# Mutating an antibody Fv against a bacterial DUF5679 domain-containing protein

The target is a bacterial DUF5679 domain-containing protein: MIKKILAPVQAWILLQGKCVGCGRNLSGAKKVEISGSLQKVICRCSRIYVFDKRRGRYHRATFEEAGYGKN

The starting Fv, with heavy (HC) and light (LC) chains each numbered sequentially: VH: QVQLVESGGGVVQPGRSLRLSCAASGFTFSSYTMHWVRQAPGKGLEWVAIISADGSYKYYADSVKGRFTISRDNSKNTLHLQMNSLRAEDTAIYYCARQLRDDDPYLIFGTIAVWGQGTTVTVSS VL: QSVLTQPPSVSEAPRQRVTISCSGSSSDIEDVSINWYQQFPGKAPKLLIYYDDQRPSGVSDRFSGSKSGTSASLAISGLQSEDEAYYYCAANLPLLLRHVFGGGTKLTVL

This is the structural model for those sequences.
């Protein structure tokens, strides 16, 4: 399945501080403070991440972290 | 190949309801965010509604919020738009649209990429 | 009330280059990508450009996009009569939970 092969590549791309979809550097993306050490990071391609300033790392935002409400 | 075929358009009086359907083929329907976009006669494109791949997240333009309901049946590869309390300004061609091929379950508001040919809704007395 | 403003029409001679502008009215547009669509009369729209400057497979390299700040441009080089169509810019606005289209630009090839 393509997902099994692509997951390590996407993790590596994100470790480089880049968007897994469009490849742009996330350091230049729009930031919205969430709390203490956490920022919501919105890529221009509409993908949303969380940056942990203490760890210096990104993870993909959950729907709750992105600000989406369930219907 | 990839196809989106809309149906269910017609002529109705104001205040009535219509249900649009979109039959999808040539791709894994359940993996894609889907959209409805409309175009009034002689006018530009207006985004109407979006539904996430699993159907859990739905959003609407302010102009239709509370009157229209987007839904999908992933077992039948169909997208729907229930349109209630129709108004003259809802007169338009309604397009079913698929988001760009993007194997990303967390991307809801992605790029609209593949369009059907539309179905026409006319609301007049 | 589109957040994205386009000129209603542009025209240019064959084989020349034309640009179609798309201006955002707020800083929210500065932080998002612009997509471009081509629509012939009586036909569905077709994606030409996404993420500001990316061409889908099958789109001629005569079409190019760019964005700076709240302003984006679609450029068409080597104009052909087949390029006569409406062109729409669009933005995905995940923080506002919506999509927006520009009003469209009619391109006439003289």
């Amino acid at each position: 399945m393509i997902k099994k092969i692509l997951a390590p590549v996407q993790a590596w791309i994100l470790l480089q501080g880049k968007c897994v979809g469009c490849g742009r550097n996330l350091s230049g993306a729009k930031k919205v403070e969430i709390s203490g050490s956490l920022q919501k990071v919105i890529c221009r391609c509409s993908r949303i991440y969380v940056f942990d300033k203490r760890r210096g790392r990104y993870h993909r935002a959950t729907f709750e972290e992105a600000g989406y409400g369930k219907n | 190949q990839v196809q989106l075929v809309e149906s269910g358009g017609g002529v109705v009086q104001p205040g009535r309801s219509l249900r649009l359907s979109c039959a999808a083929s040539g791709f894994t329907f359940s993996s894609y965010t889907m959209h409805w976009v409309r175009q009034a006669p002689g006018k530009g494109l207006e985004w109407v509604a979006i539904i996430s791949a699993d159907g859990s997240y739905k959003y609407y333009a302010d102009s239709v919020k509370g009157r229209f309901t987007i839904s999908r049946d992933n077992s039948k590869n169909t997208l729907h738009l229930q349109m209630n309390s129709l108004r003259a300004e809802d007169t338009a061609i309604y397009y079913c649209a698929r988001q760009l091929r993007d194997d990303d379950p967390y991307l809801i508001f992605g790029t609209i990429a593949v369009w059907g040919q539309g179905t026409t809704v006319t609301v007049s007395s | 009330q589109s957040v994205l403003t386009q000129p209603p029409s542009v025209s240019e001679a064959p084989r020349q280059r034309v640009t179609i502008s798309c201006s955002g009215s707020s800083s929210d547009i500065e932080d998002v990508s612009i997509n471009w669509y081509q629509q012939f009369p009586g036909k569905a729209p077709k994606l030409l450009i996404y993420y500001d400057d990316q061409r889908p497979s099958g789109v001629s390299d005569r079409f190019s996009g760019s964005k700076s700040g709240t302003s984006a441009s679609l450029a068409i080089s080597g104009l052909q009569s087949e390029d006569e169509a409406y062109y729409y810019c669009a933005a995905n606005l995940p923080l506002l939970l919506r999509h927006v289209f520009g009003g469209g630009t009619k391109l006439t090839v003289l």

All structures and binding effects here are computed by a model rather than measured.

## Design 1: HC D102->E + HC D103->F + LC S33->A

These three mutations yield a binder predicted to grip the target less firmly than the starting Fv, which remains the incumbent. HC E102 keeps the salt bridge to target R47, while HC F103 gives up a marginal contact with target K3. LC A33 retains the backbone hydrogen bond to target R44 but, lacking a hydroxyl, loses serine's other bonds to target R24 and R44. The salt bridge from LC D31 to target K30 also goes. These polar losses may matter, but no single mutation can be blamed.

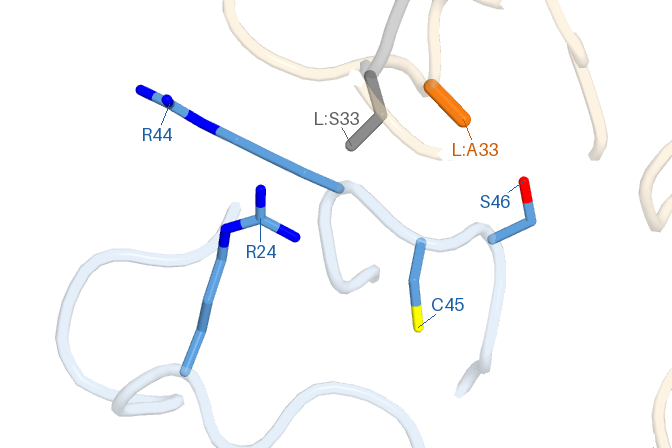
LC S33->A near target R24 and R44, with the old side chain gray, the new one orange and target residues blue. Throughout, dashed lines are the polar contacts of just the one model drawn; the text goes by what most predictions agree on, which may be fewer bonds.

## Design 2: HC L107->I

Swapped into the incumbent, HC L107->I severely impairs predicted binding. The leucine, in CDR-H3, rests against target S46 and R47. With isoleucine, the model cannot place the binder reliably, so there are no new contacts to compare. Branching closer to the backbone may fit this spot poorly.

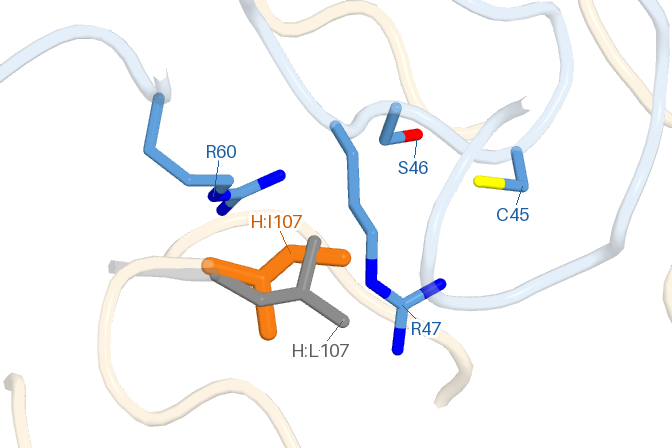
HC L107->I beside target S46, R47 and R60.

## Design 3: LC S33->G

Against the incumbent, LC S33->G likely wins on predicted binding, and it is carried forward. Glycine keeps this CDR-L1 position's backbone hydrogen bond to target R44 and sheds the hydroxyl's bonds, which therefore seem dispensable. LC D52 loses its salt bridge to target R24, and LC L95 shifts from target K30 to K40. The contacts do not readily explain the gain; perhaps glycine lets the loop settle more comfortably.

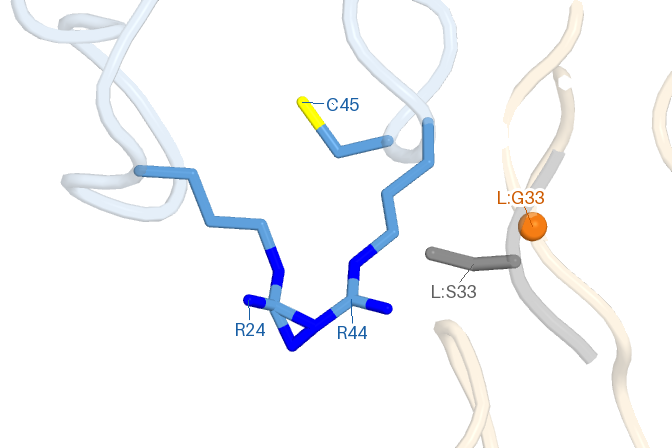
LC S33->G with target R24, R44 and C45.

## Design 4: HC D104->S

HC D104->S is worth a look, because it sharply impairs modelled binding. The CDR-H3 aspartate lies against target R47 and forms salt bridges with both target R47 and R60. Neutral serine holds no lasting contact, and HC Y106 also leaves target F63. The two arginines appear to need a negative partner here.

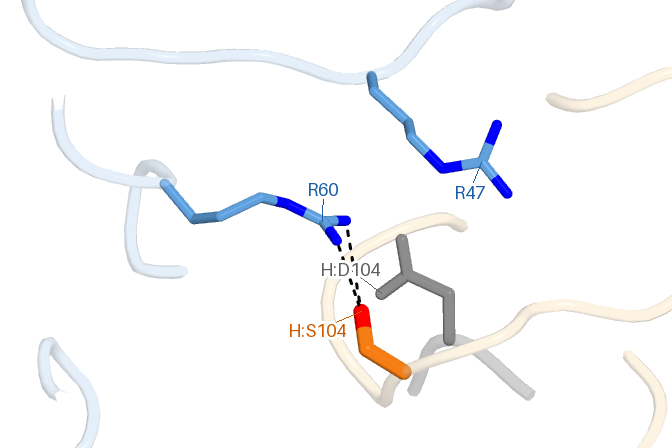
HC D104->S with target R47 and R60.

## Design 5: HC P105->L + LC Y51->T + LC P94->L

Together, these mutations greatly weaken predicted binding. HC L105, like the proline, only grazes the target. LC T51 adds target R44 to the tyrosine's contact with target C45, and LC L94 in CDR-L3 reaches target I48 as well as S46. LC N92 also gains a hydrogen bond to target S46. The added contacts do not explain the loss. One possibility is that the prolines hold their loops in useful shapes.

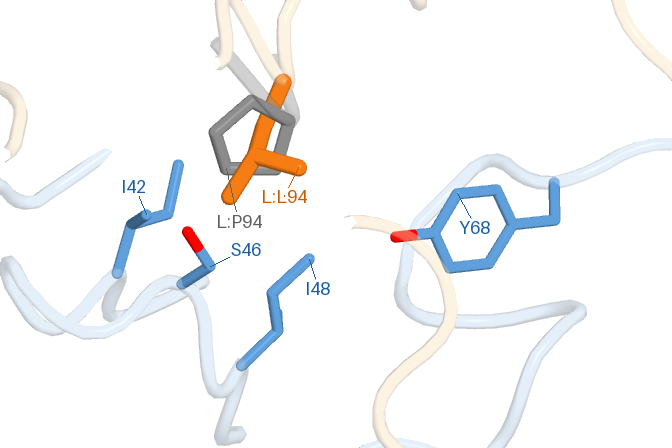
LC P94->L among target I42, S46, I48 and Y68.

## Design 6: HC P105->Y

HC P105->Y yields a binder expected to grip the target far less firmly than the incumbent. Both residues merely brush target F63, but the neighbours change: HC D104 stops packing against target R47, and HC Y106 loses target F63. This suggests that the proline positions CDR-H3, which would also fit the result for the design containing leucine here.

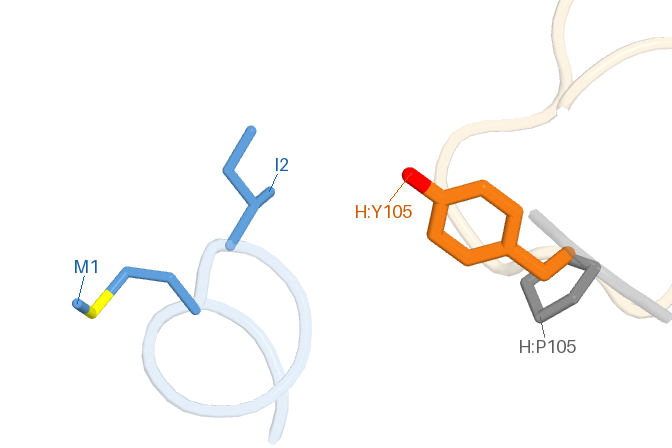
HC P105->Y with target M1 and I2.

## Design 7: HC S56->K

Introduced into the incumbent, HC S56->K does not appreciably alter predicted binding, so serine stays. This CDR-H2 residue skims target K70 and N71, and lysine finds no steady partner. The side chain probably contributes little either way.

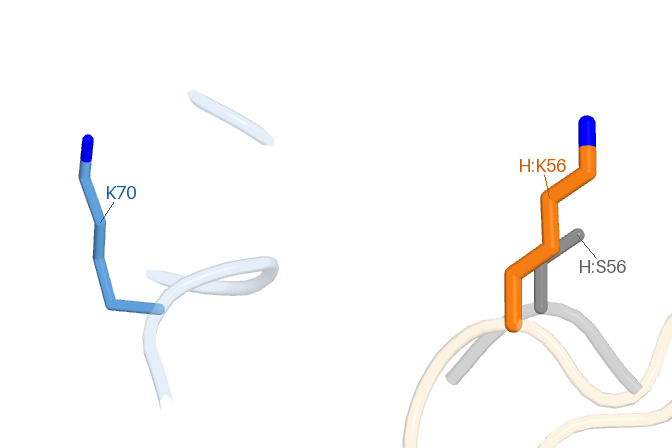
HC S56->K near target K70.

## Design 8: LC Y51->I

Against the incumbent, LC Y51->I likely wins on computed binding, and it joins LC G33 in the new incumbent. The CDR-L2 tyrosine lies against target C45, whereas isoleucine contacts both target R44 and C45. A compact hydrophobic side chain may suit the cysteine and the arginine's aliphatic stem. Threonine reaches the same pair in design 5, but the accompanying mutations obscure its effect.

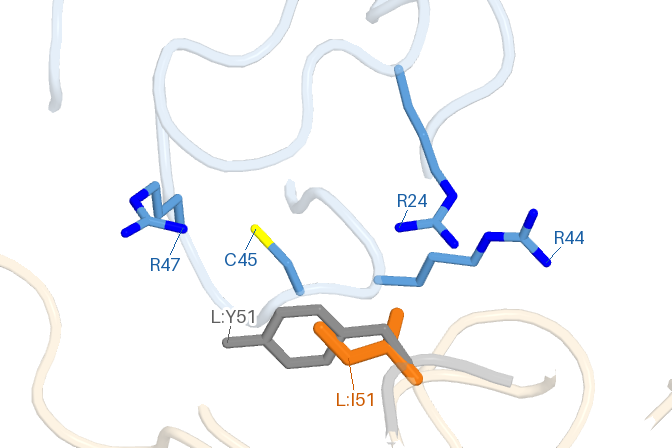
LC Y51->I among target R24, R44, C45 and R47.

## Design 9: HC D104->G

HC D104->G deserves a look, because it impairs predicted binding. Glycine forfeits the salt bridges to target R47 and R60, and HC Y106 again loses target F63. A new contact between HC Y57 and target K70 apparently cannot compensate. With both serine and glycine falling short, the missing carboxylate is the likeliest cause.

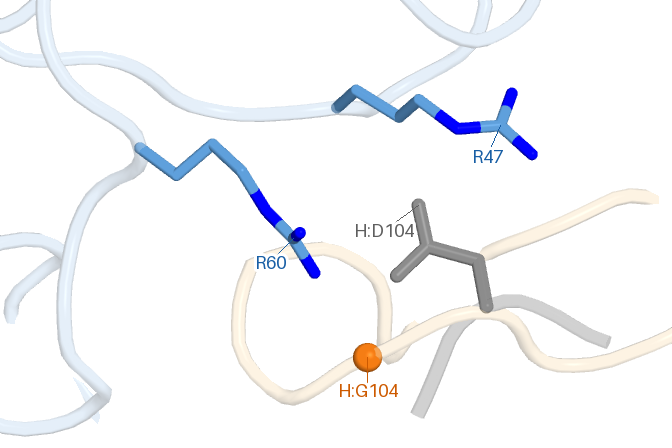
HC D104->G with target R47 and R60.

## Design 10: LC D52->Q

LC D52->Q weakens modelled binding. In the incumbent, this CDR-L2 aspartate sits against target R44 and forms a salt bridge with it. Glutamine is polar but uncharged and hardly reaches the arginine, suggesting that charge pairing matters here too.

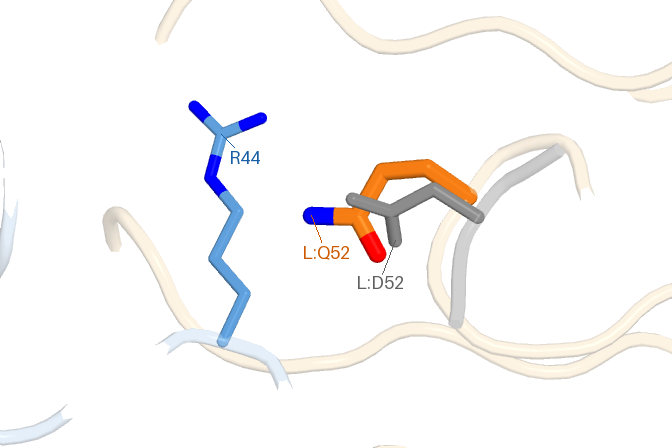
LC D52->Q beside target R44.

## Design 11: LC D52->S + LC N92->L + LC L97->I

This combination yields a binder predicted to hold the target much less firmly than the incumbent. LC S52 loses the salt bridge to target R44. In CDR-L3, LC L92 still only grazes target S46, and LC I97 keeps the packing against target Y68. Elsewhere, the backbone of HC F109 loses its hydrogen bond to target S46. The lost charge plausibly contributes, as in design 10, though its share is unknown.

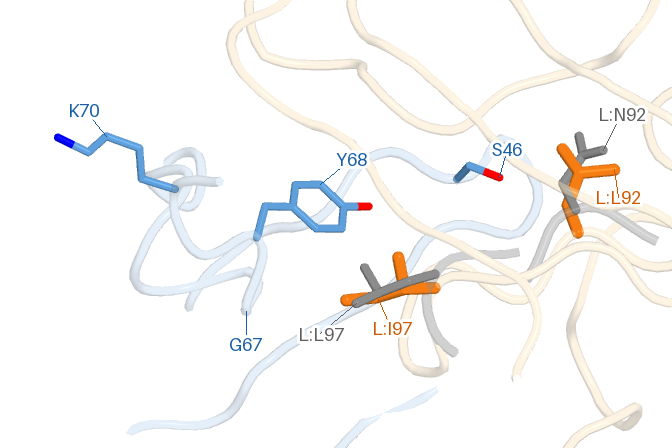
LC L97->I and LC N92->L with target S46, G67, Y68 and K70.

## Design 12: HC I108->T

Swapped into the incumbent, HC I108->T impairs predicted binding. The CDR-H3 isoleucine spans target F63 and Y68, while the smaller, more polar threonine retains only target Y68. This aromatic pair seems to prefer a hydrophobic side chain large enough to cover both.

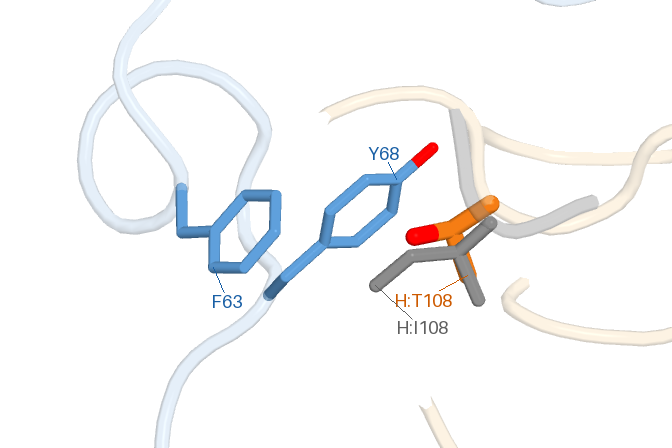
HC I108->T beside target F63 and Y68.

## Design 13: HC Y57->R + HC Y106->Q + HC I108->F

Against the incumbent, this trio likely wins on predicted binding, and all three mutations are carried forward. In CDR-H2, HC R57 keeps the tyrosine's packing against target F63 and Y68 and extends it to target G69 and K70. It adds a salt bridge to target E64 and a hydrogen bond to the backbone of target Y68, although it sits near the like charge of target K70.

HC Q106 gives up target F63, stays against target R60, and gains hydrogen bonds to that arginine and the backbone of target A61. HC F108 covers target F63 and Y68, as isoleucine does. Adding polar bonds while keeping the aromatic pair covered may explain the gain, but no mutation is tested alone.

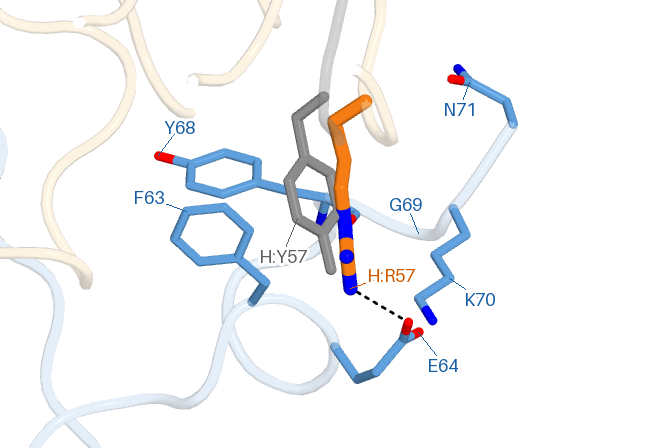
HC Y57->R among target F63, E64, Y68, G69 and K70.

## Design 14: HC D103->R + HC F109->G + LC L95->P

This set is worth examining, because it impairs computed binding. The binder adopts a different pose. HC R103 trades the aspartate's contact with target K3 for a hydrogen bond to the backbone of target A61 and a place against target R60, where like charges may repel. HC G109 loses the contacts with target S46 and Y68, bonding through its backbone to target C22 and R47 instead. LC P95 abandons the leucine's packing against target K30, V32 and I42. Any of these could contribute.

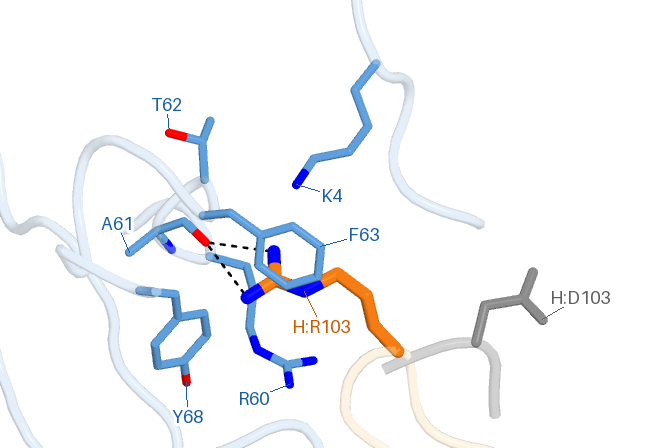
HC D103->R near target R60, A61 and F63, with the old binder laid onto the new pose.

## Design 15: HC R57->Q + HC Q106->D + LC D31->E

These mutations greatly weaken predicted binding. HC Q57 still lies against target F63 and Y68 but loses the salt bridge to target E64, and HC S56 loses its backbone bond to target N71. HC D106 gains a salt bridge to target R60 and a backbone bond to target I48, while dropping the hydrogen bond to target A61. LC E31 preserves the salt bridge to target K30. The CDR-H2 losses may outweigh the gains, though the effects cannot be separated.

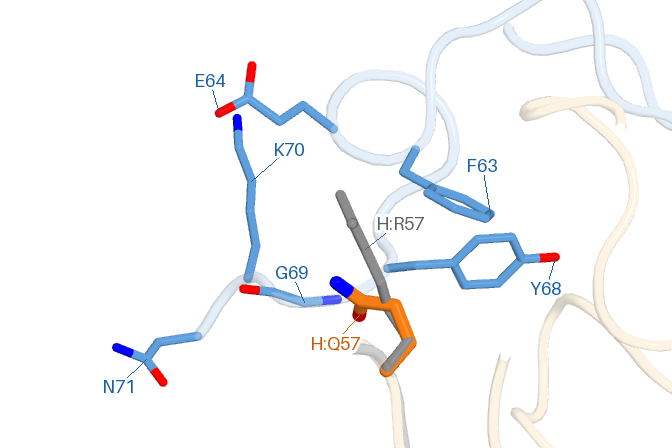
HC R57->Q among target F63, E64, Y68, G69 and N71.

## The final design

Design 13 is the overall best, with far better predicted binding than the start and a confidently modelled interface. It carries HC Y57->R + HC Y106->Q + HC I108->F + LC S33->G + LC Y51->I.

Its sequence: VH: QVQLVESGGGVVQPGRSLRLSCAASGFTFSSYTMHWVRQAPGKGLEWVAIISADGSRKYYADSVKGRFTISRDNSKNTLHLQMNSLRAEDTAIYYCARQLRDDDPQLFFGTIAVWGQGTTVTVSS VL: QSVLTQPPSVSEAPRQRVTISCSGSSSDIEDVGINWYQQFPGKAPKLLIYIDDQRPSGVSDRFSGSKSGTSASLAISGLQSEDEAYYYCAANLPLLLRHVFGGGTKLTVL

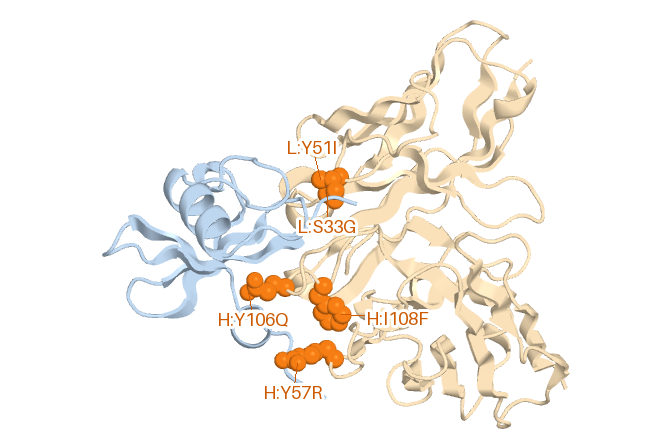
The whole final complex, with the target pale blue, the binder pale orange and side chains that differ from the start as orange spheres.

## What this target wants from a binder

The predictions favor acidic side chains facing the target's arginines, above all HC D104 at target R47 and R60, and LC D52 at target R44. They also favor hydrophobic cover for target F63 and Y68, with isoleucine or phenylalanine at HC 108. Near target R44 and C45, they prefer glycine at LC 33 and isoleucine at LC 51. HC R57, reaching target E64, and HC Q106, bonding to target R60 and A61, are supported as a group with HC F108.

The predictions argue against neutralizing HC D104 or LC D52, placing a small polar residue at HC 108, or putting bulk in place of HC P105. They favor keeping HC L107 against target S46 and R47, where even isoleucine fares badly. More tentatively, they favor retaining the packing of HC F109 and LC L95 and keeping positive charge away from target R60.